Designing a nanobody against gamma-L-glutamyl-butirosin B gamma-glutamyl cyclotransferase

The target is gamma-L-glutamyl-butirosin B gamma-glutamyl cyclotransferase: MTPVRLPFFVYGTLRPGEVNHDLFLRGRVRCEEPGRLPGALLYDGPGYPYVVEEPHGGPVRGELVTADPGEYDELLTALDELEEYRPRDPRNLYERVAREVVRVADGTAVRAWVYVAAPSVAARLRSRGTLIGSGDWLTRRPAAPPPPPAPRTP

The starting nanobody, numbered straight along its chain: QVQLVESGGGLVQAGGSLRLSCAASGFDLFGLRMGWYRQAPGKEREFVAAISWYSGYTYYADSVKGRFTISRDNAKNTVYLQMNSLKPEDTAVYYCAVLPRHVLLRTGLYAYWGQGTQVTVSS

The two are predicted to dock like this:
């Protein structure tokens, strides 16, 4: 059986104008179009984002990226290397999962690869991470600051 | 505030070994990589080896694979480069680096650099 080939949903350093876009996507992609990932929160890592799945969260903004047919295997390998993803490895910082992403142009659901925070990272981010409240890495306006903690005595 | 302290460089005969160390202080290394680059006289700085701090995954330049080994000591926030079967071509200043994730290692982009330690391999 041929492995499933899916577009990639990119929401961080691979988005247009970001550091990895041209390095990884130039010459390998036939289509980039806006997408929205529902049921997800966006956290700053720092300097690169994580998606944490959360049923009432979202959407996270990004692009659906379709590889040229001859570039798919190389792109998948390169993105797995970028994210240091290996199947069933407990040390992963990201997991590559298939999720439904809403295509902005027509509102349809598109199944895509998404690199989401691994469970241990997600737990860390939920407890002390920096939420990007807009869900949009390109505008990086953090969520409103939490209330100040009670004053600490010196 | 932040600091990288390299040690272990020196003079060694071809075929010999050296072990470089780099201690990091002031960094939160979670999600970062540490590694080594080198610069020979008249050449550009080039990637040698790196290790992802949390995952422990290692990366090597083709020219050093099988001869050099990178490792880390989490308790000491220290990375090591064991260099075996040294060749005169390995002569360079070796720089320790702390690198963000999501950057191609060959570029060294956004690295925090140490001051370097000289390795000289005589024939």
């Amino acid at each position: 059986m041929t492995p499933v080939r899916l577009p990639f949903f990119v929401y961080g350093t691979l988005r247009p104008g970001e550091v990895n876009h041209d390095l990884f996507l130039r010459g390998r992609v036939r289509c980039e179009e806006p997408g929205r990932l529902p049921g997800a929160l966006l956290y700053d890592g720092p300097g690169y984002p994580y998606v944490v799945e959360e049923p009432h969260g979202g959407p996270v903004r990004g692009e659906l990226v379709t590889a040229d047919p001859g570039e798919y295997d190389e792109l998948l390998t390169a993105l797995d290397e970028l994210e240091e993803y290996r199947p069933r490895d407990p040390r992963n910082l990201y997991e590559r999962v298939a999720r439904e992403v809403v295509r902005v142009a027509d509102g349809t659901a598109v199944r895509a690869w998404v690199y989401v925070a691994a469970p241990s990272v997600a737990a860390r981010l939920r407890s002390r991470g920096t939420l990007i409240g807009s869900g949009d890495w390109l505008t990086r306006r953090p969520a409103a600051p939490p209330p100040p903690p009670a004053p600490r005595t010196p | 505030q932040v600091q990288l302290v390299e040690s272990g460089g020196g003079l060694v005969q071809a075929g010999g070994s050296l072990r470089l160390s780099c201690a990091a202080s002031g960094f939160d290394l979670f999600g970062l990589r540490m590694g080594w680059y080198r610069q020979a006289p008249g050449k550009e700085r080039e990637f040698v080896a790196a290790i992802s701090w949390y995952s422990g995954y290692t990366y090597y330049a083709d020219s050093v694979k099988g001869r050099f080994t990178i490792s880390r000591d989490n308790a000491k926030n220290t990375v090591y480069l064991q260099m075996n079967s040294l060749k005169p071509e390995d002569t360079a200043v070796y720089y320790c680096a702390v690198l963000p994730r999501h950057v191609l290692l060959r570029t060294g982009l956004y690295a925090y650099w140490g001051q370097g330690t000289q390795v000289t391999v005589s024939s």

Nothing here is measured in a lab: every structure and every outcome is a computer prediction.

The first mutant changes two neighbors in the binder's CDR2, Y54->E and S55->W. Y54 rests against the target's R91 and L93, while S55 hydrogen bonds to the target's E84 and, through the backbone, to R91. By the model's reckoning, this variant is a weaker binder than the starting design, which remains the incumbent. No reliable bound structure emerges. Losing an aromatic ring and replacing a small hydroxyl side chain with a bulky one could each be responsible.

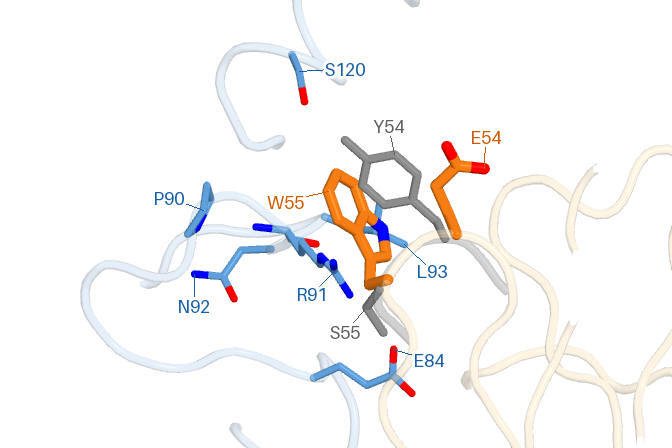
S55->W and Y54->E laid onto the earlier design's pose near the target's E84, R91 and L93, with old side chains gray, new ones orange and target residues blue. In every panel, a dashed line is a polar contact in that particular model; a bond that most other predictions lack is treated as absent in the text.

Next comes Y110->F in CDR3, where the tyrosine only grazes the target's V19. The change has a neutral influence on predicted binding and is not kept. The phenylalanine lies against the target's V19 and P145, and the binder's R33 picks up a salt bridge to E84. The hydroxyl seems dispensable in this design.

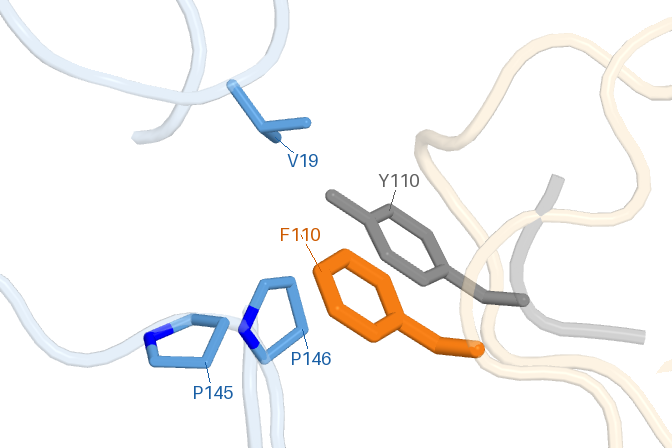
Y110->F with the target's V19, P145 and P146.

Another mutant pairs Y59->H in CDR2 with H102->M in CDR3. Y59 lies against the target's E84 and hydrogen bonds to it. H102 nestles among the target's Y48, L82, E83 and Y94, with a hydrogen bond to E83 and a backbone one to N20. The computed call is neutral, so the incumbent stays. H59 preserves the bond to E84. M102 keeps the backbone bond and touches T13, Y48 and E83, but gives up the bond to E83. Both positions appear to have some latitude, unless their effects cancel.

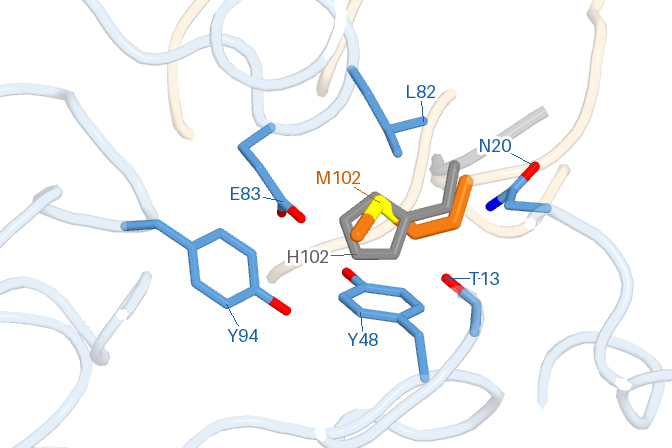
H102->M among the target's T13, N20, Y48, L82, E83 and Y94.

G31->Q in CDR1 is tried with S52->W in CDR2. The backbone of G31 hydrogen bonds to the target's Y48, and S52 bonds to the target's E84. The model rates this variant a far weaker binder than the incumbent and cannot settle on a placement for it. Both changes add bulk where a tiny residue comes close to the target, so crowding is a plausible cause.

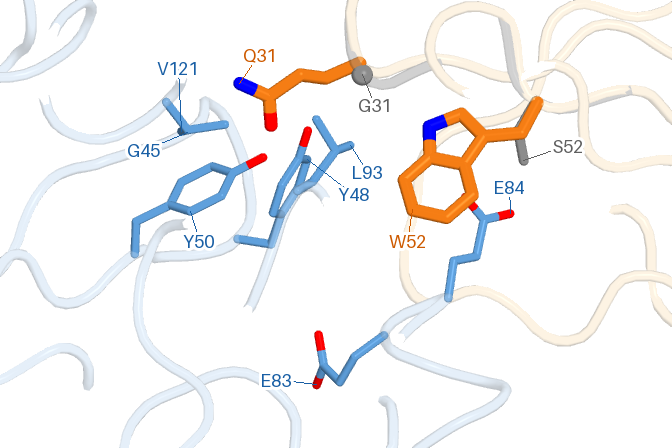
G31->Q and S52->W laid onto the earlier design's pose near the target's Y48, Y50, E84 and L93.

The following mutant combines S55->E with Y110->F, altering the serine that bonds to the target's E84 and R91 and the tyrosine that brushes V19. Together they disfavor predicted binding, and the bound arrangement is uncertain. Since Y110->F alone is neutral on this same design, the glutamate is the likely cause. It would put a negative charge beside the target's negative E84.

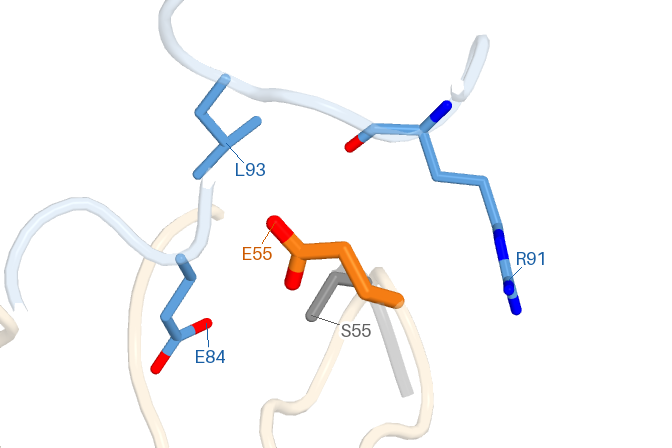
S55->E with the target's E84, R91 and L93.

G31->F and S55->D replace the glycine bonded to the target's Y48 and that same serine beside E84. The predicted effect is strongly unfavorable, with no dependable structure to inspect. Aspartate could repel E84, and a phenyl ring may not fit in the space a glycine leaves, but this pair cannot separate the two explanations.

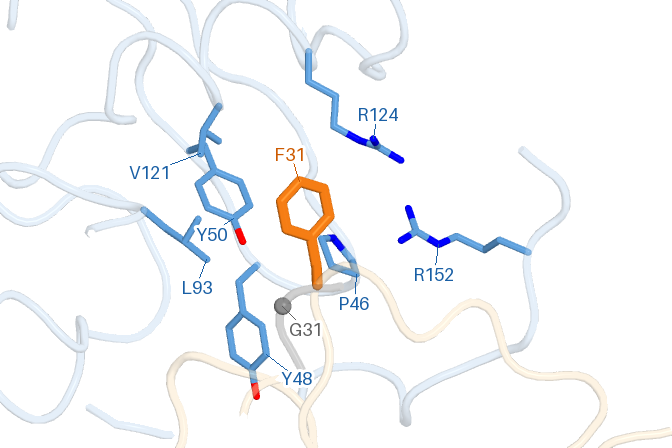
G31->F near the target's P46, Y48, Y50, L93 and V121.

Two CDR2 changes follow, S52->Y and Y57->I. S52 bonds to the target's E84, while Y57 lies across E84 and R86 and hydrogen bonds to D89. The variant is predicted to bind much more weakly than the incumbent, and its position on the target is unresolved. A large ring at 52 may again be too much, and isoleucine offers neither the flat face nor the hydroxyl of Y57.

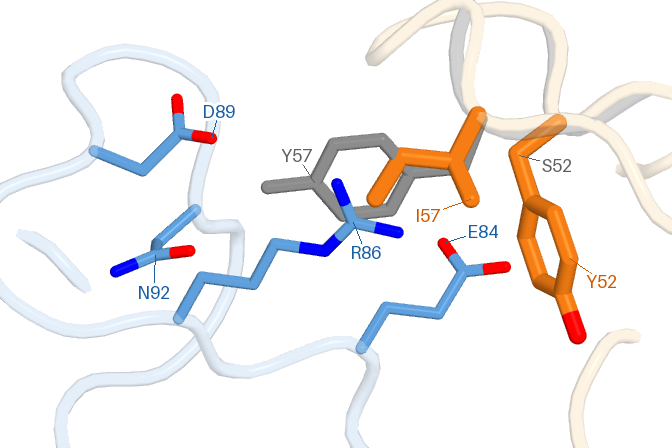
S52->Y and Y57->I laid onto the earlier design's pose beside the target's E84, R86 and D89.

S55->T is tested alone, adding a methyl group to the serine that bonds to the target's E84 and R91. The change favors binding in the model, and this mutant becomes the incumbent. T55 keeps the hydrogen bond to E84 and now also presses against E84 and L93, although the backbone bond to R91 goes and the binder's R101 no longer leans on E84. Threonine probably works because it retains the hydroxyl while filling a little space beside a leucine.

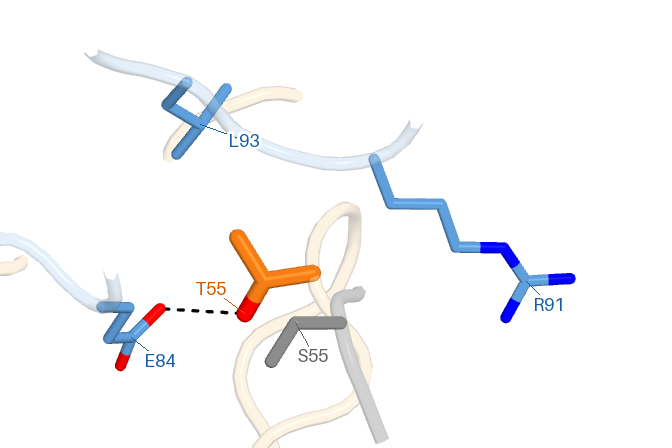
S55->T with the target's E84, R91 and L93.

On that background comes F27->Y, at a CDR1 position with no lasting contact with the target. The prediction is neutral, and the change is set aside. Y27 reaches the target's proline-rich tail, touching P149 and making a backbone hydrogen bond to R152. These new contacts bring no clear benefit, perhaps because such a tail is mobile.

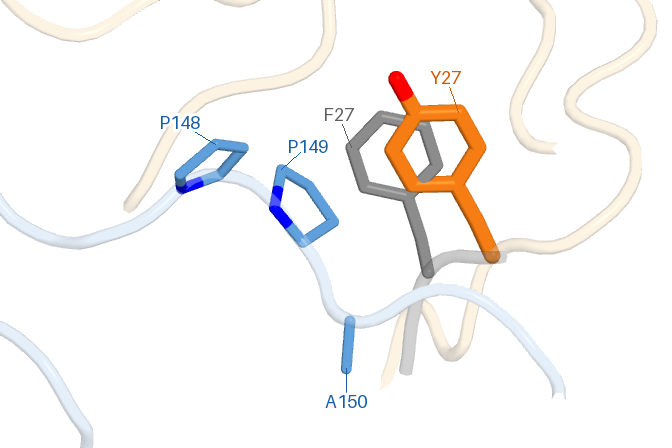
F27->Y beside the target's P148, P149 and A150.

The next mutant carries F30->P and Y57->S. In CDR1, F30 sits against the target's L93, V121 and R124. Y57 covers E84 and R86, and in the incumbent it hydrogen bonds to R86. By the model's estimate this is a far weaker binder, with no trustworthy docking arrangement. Two broad aromatic surfaces vanish at once, and proline may also distort the loop.

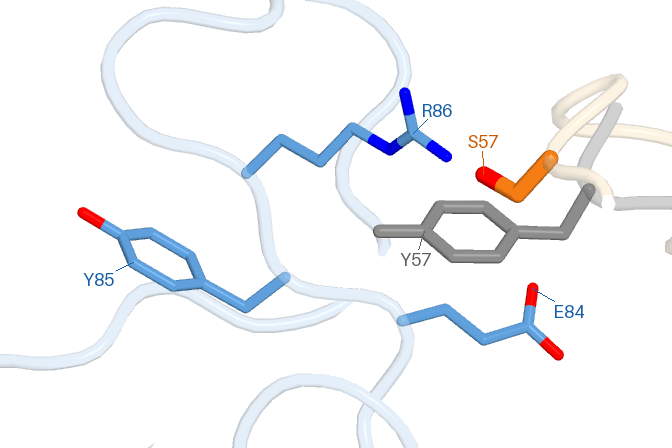
Y57->S with the target's E84, Y85 and R86.

F30->D is paired with R101->I. F30 covers the target's L93, V121 and R124. R101, in CDR3, lies against the target's Y48 and L93, bonds to the backbone of L82 and E83, and forms a salt bridge with E84. The pair strongly disfavors predicted binding. D30 only skims R124, and I101 touches just Y48. The binder's R33 takes up a salt bridge with E84, but its D28 loses one with R124. Putting a charge on the greasy L93 and V121 patch looks costly, though the arginine's lost bonds could matter too.

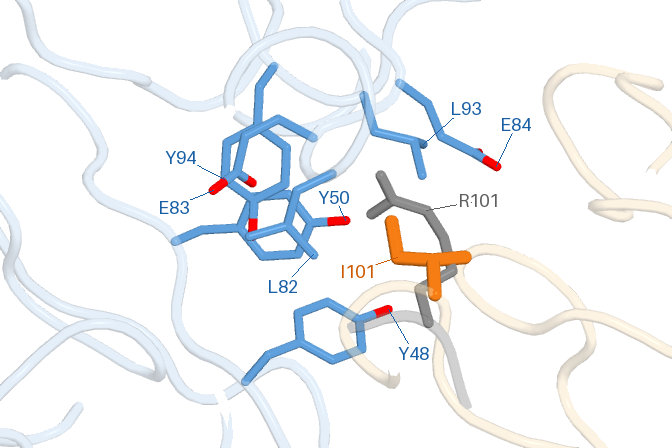
R101->I among the target's Y48, L82, E83, E84 and L93.

Then come T55->K and L104->V. T55 bonds to the target's E84 and nestles against L93, while L104 in CDR3 touches the target's L23. The computed verdict is strongly unfavorable, and no convincing complex forms in the model. Lysine might seem a natural partner for E84, but it may be too long for this spot, with the target's positive R91 nearby. Valine may also fall short of L23.

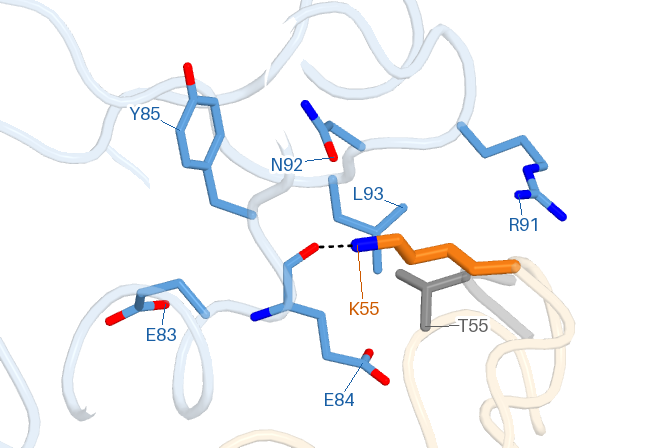
T55->K near the target's E84, R91 and L93.

Another mutant makes D28->Y in CDR1 and Y112->M at the end of CDR3. D28 forms a salt bridge with the target's R124, and Y112 makes only glancing contact with the target's P149. The model expects far weaker binding than for the incumbent and gives no firm structure. The lost charge pair is the obvious suspect, although Y112 could also be supporting the shape of its own loop.

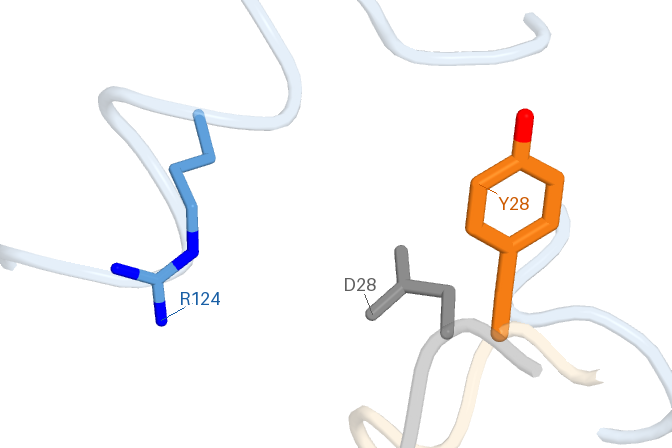
D28->Y with the target's R124.

R101->I returns, now alongside Y54->I. Y54 rests on the target's R91 and L93, and R101 has its contacts with Y48 and L93, its backbone partners L82 and E83, and its salt bridge to E84. This combination favors predicted binding and becomes the incumbent. I54 sits on L93, I101 sits on Y48 and E84, and the binder's R33 supplies a salt bridge to E84. Compact hydrophobic side chains seem to suit this surface while another arginine serves the glutamate, though neither change can claim the gain alone. The result also points to F30->D as the main problem in the earlier pairing.

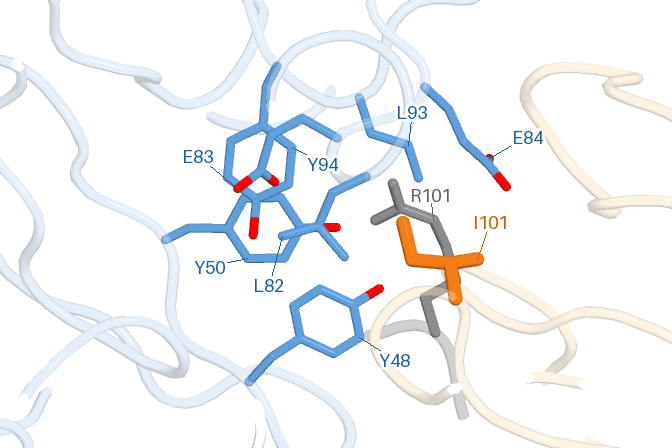
R101->I with the target's Y48, Y50, E84 and L93.

Next are F30->M and Y110->F. F30 still covers the target's L93, V121 and R124, and in this incumbent Y110 lies against P145 and P146 of the target's tail. The model's call is unfavorable, so both are dropped. M30 retains V121 and R124 but loses L93, and F110 has no persistent contact. Methionine may cover the patch less well than a ring does. Y110 is more engaged than when it was tested alone, however, so its replacement may share the blame.

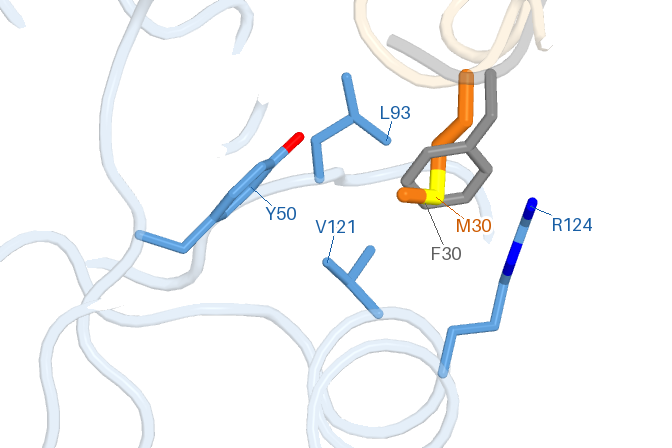
F30->M with the target's Y50, L93, V121 and R124.

The following mutant reverses one change, I54->Y, and adds Y57->H. I54 touches the target's L93, while Y57 lies on E84 and R86 and bonds to R86. In the model, this variant is about as good a binder as the incumbent, which stays. Y54 regains R91 alongside L93 and hydrogen bonds to the target's S120, and the binder's I101 now reaches L93 as well. H57 reproduces the tyrosine's contacts, suggesting that a flat polar ring is enough there. Position 54 seems to accept either residue, which hints that R101->I drives the earlier gain.

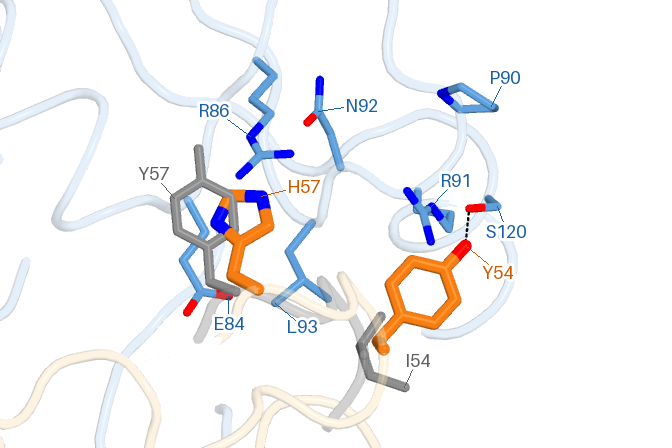
I54->Y and Y57->H near the target's E84, R86, R91, L93 and S120.

F27->Y is tried again, together with L32->Y, also in CDR1. F27 now touches the target's P149, while L32 has no regular partner on the target. The pair favors binding in the prediction and becomes the incumbent. Y27 lies along the target's P149, A150 and P151. Y32 fits against P46, P148 and P149 and hydrogen bonds to the backbone of P147 and P148. The binder's G26 and D28 add backbone bonds to R152 and A150, and its L29 meets P149. Aromatic rings stack well on prolines, so the tyrosines plausibly hold the tail along CDR1. F27->Y alone is neutral on an earlier design, which makes L32->Y the likelier contributor, but the two may cooperate.

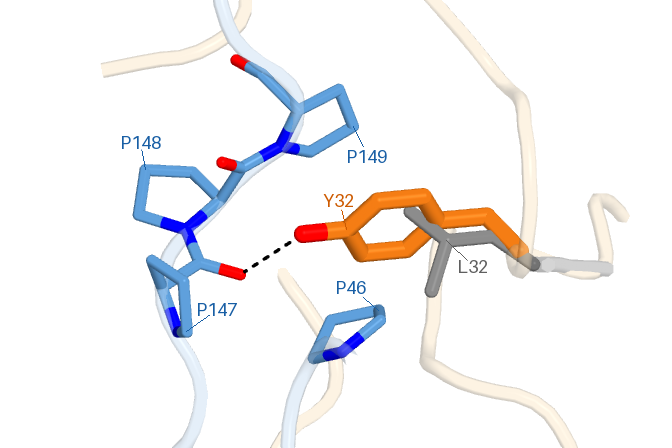
L32->Y with the target's P46, P147, P148 and P149.

That mutant is the best design overall, carrying F27->Y, L32->Y, Y54->I, S55->T and R101->I. It is predicted to bind far better than the starting nanobody, and the model is confident in its interface.

The final sequence: QVQLVESGGGLVQAGGSLRLSCAASGYDLFGYRMGWYRQAPGKEREFVAAISWITGYTYYADSVKGRFTISRDNAKNTVYLQMNSLKPEDTAVYYCAVLPIHVLLRTGLYAYWGQGTQVTVSS

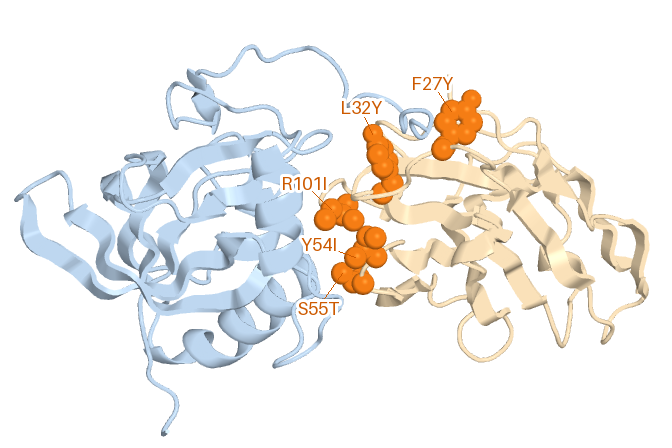
The whole final complex, with the target pale blue, the binder pale orange and the side chains that differ from the start as orange spheres.

The predictions favor a binder that surrounds the target's E84 with partners: small hydroxyl side chains at binder positions 52 and 55, preferably threonine at 55, polar rings at 57 and 59, and a salt bridge from R33. The target's L93, V121 and Y48 call for nonpolar cover, supplied by phenylalanine at 30, isoleucine or tyrosine at 54 and isoleucine at 101, with glycine at 31 allowing a close approach. D28 pairs with the target's R124, while H102 sits by Y48 and E83 and L104 meets L23. Along the target's proline-rich tail, the model favors tyrosines at 27 and 32, joined by Y110 and Y112.

The mutants predicted to bind worse suggest what to avoid, though each carries two changes: bulk at binder positions 31 and 52, large or charged side chains at 55, loss of the ring at 30 or 57, and loss of the negative charge at 28.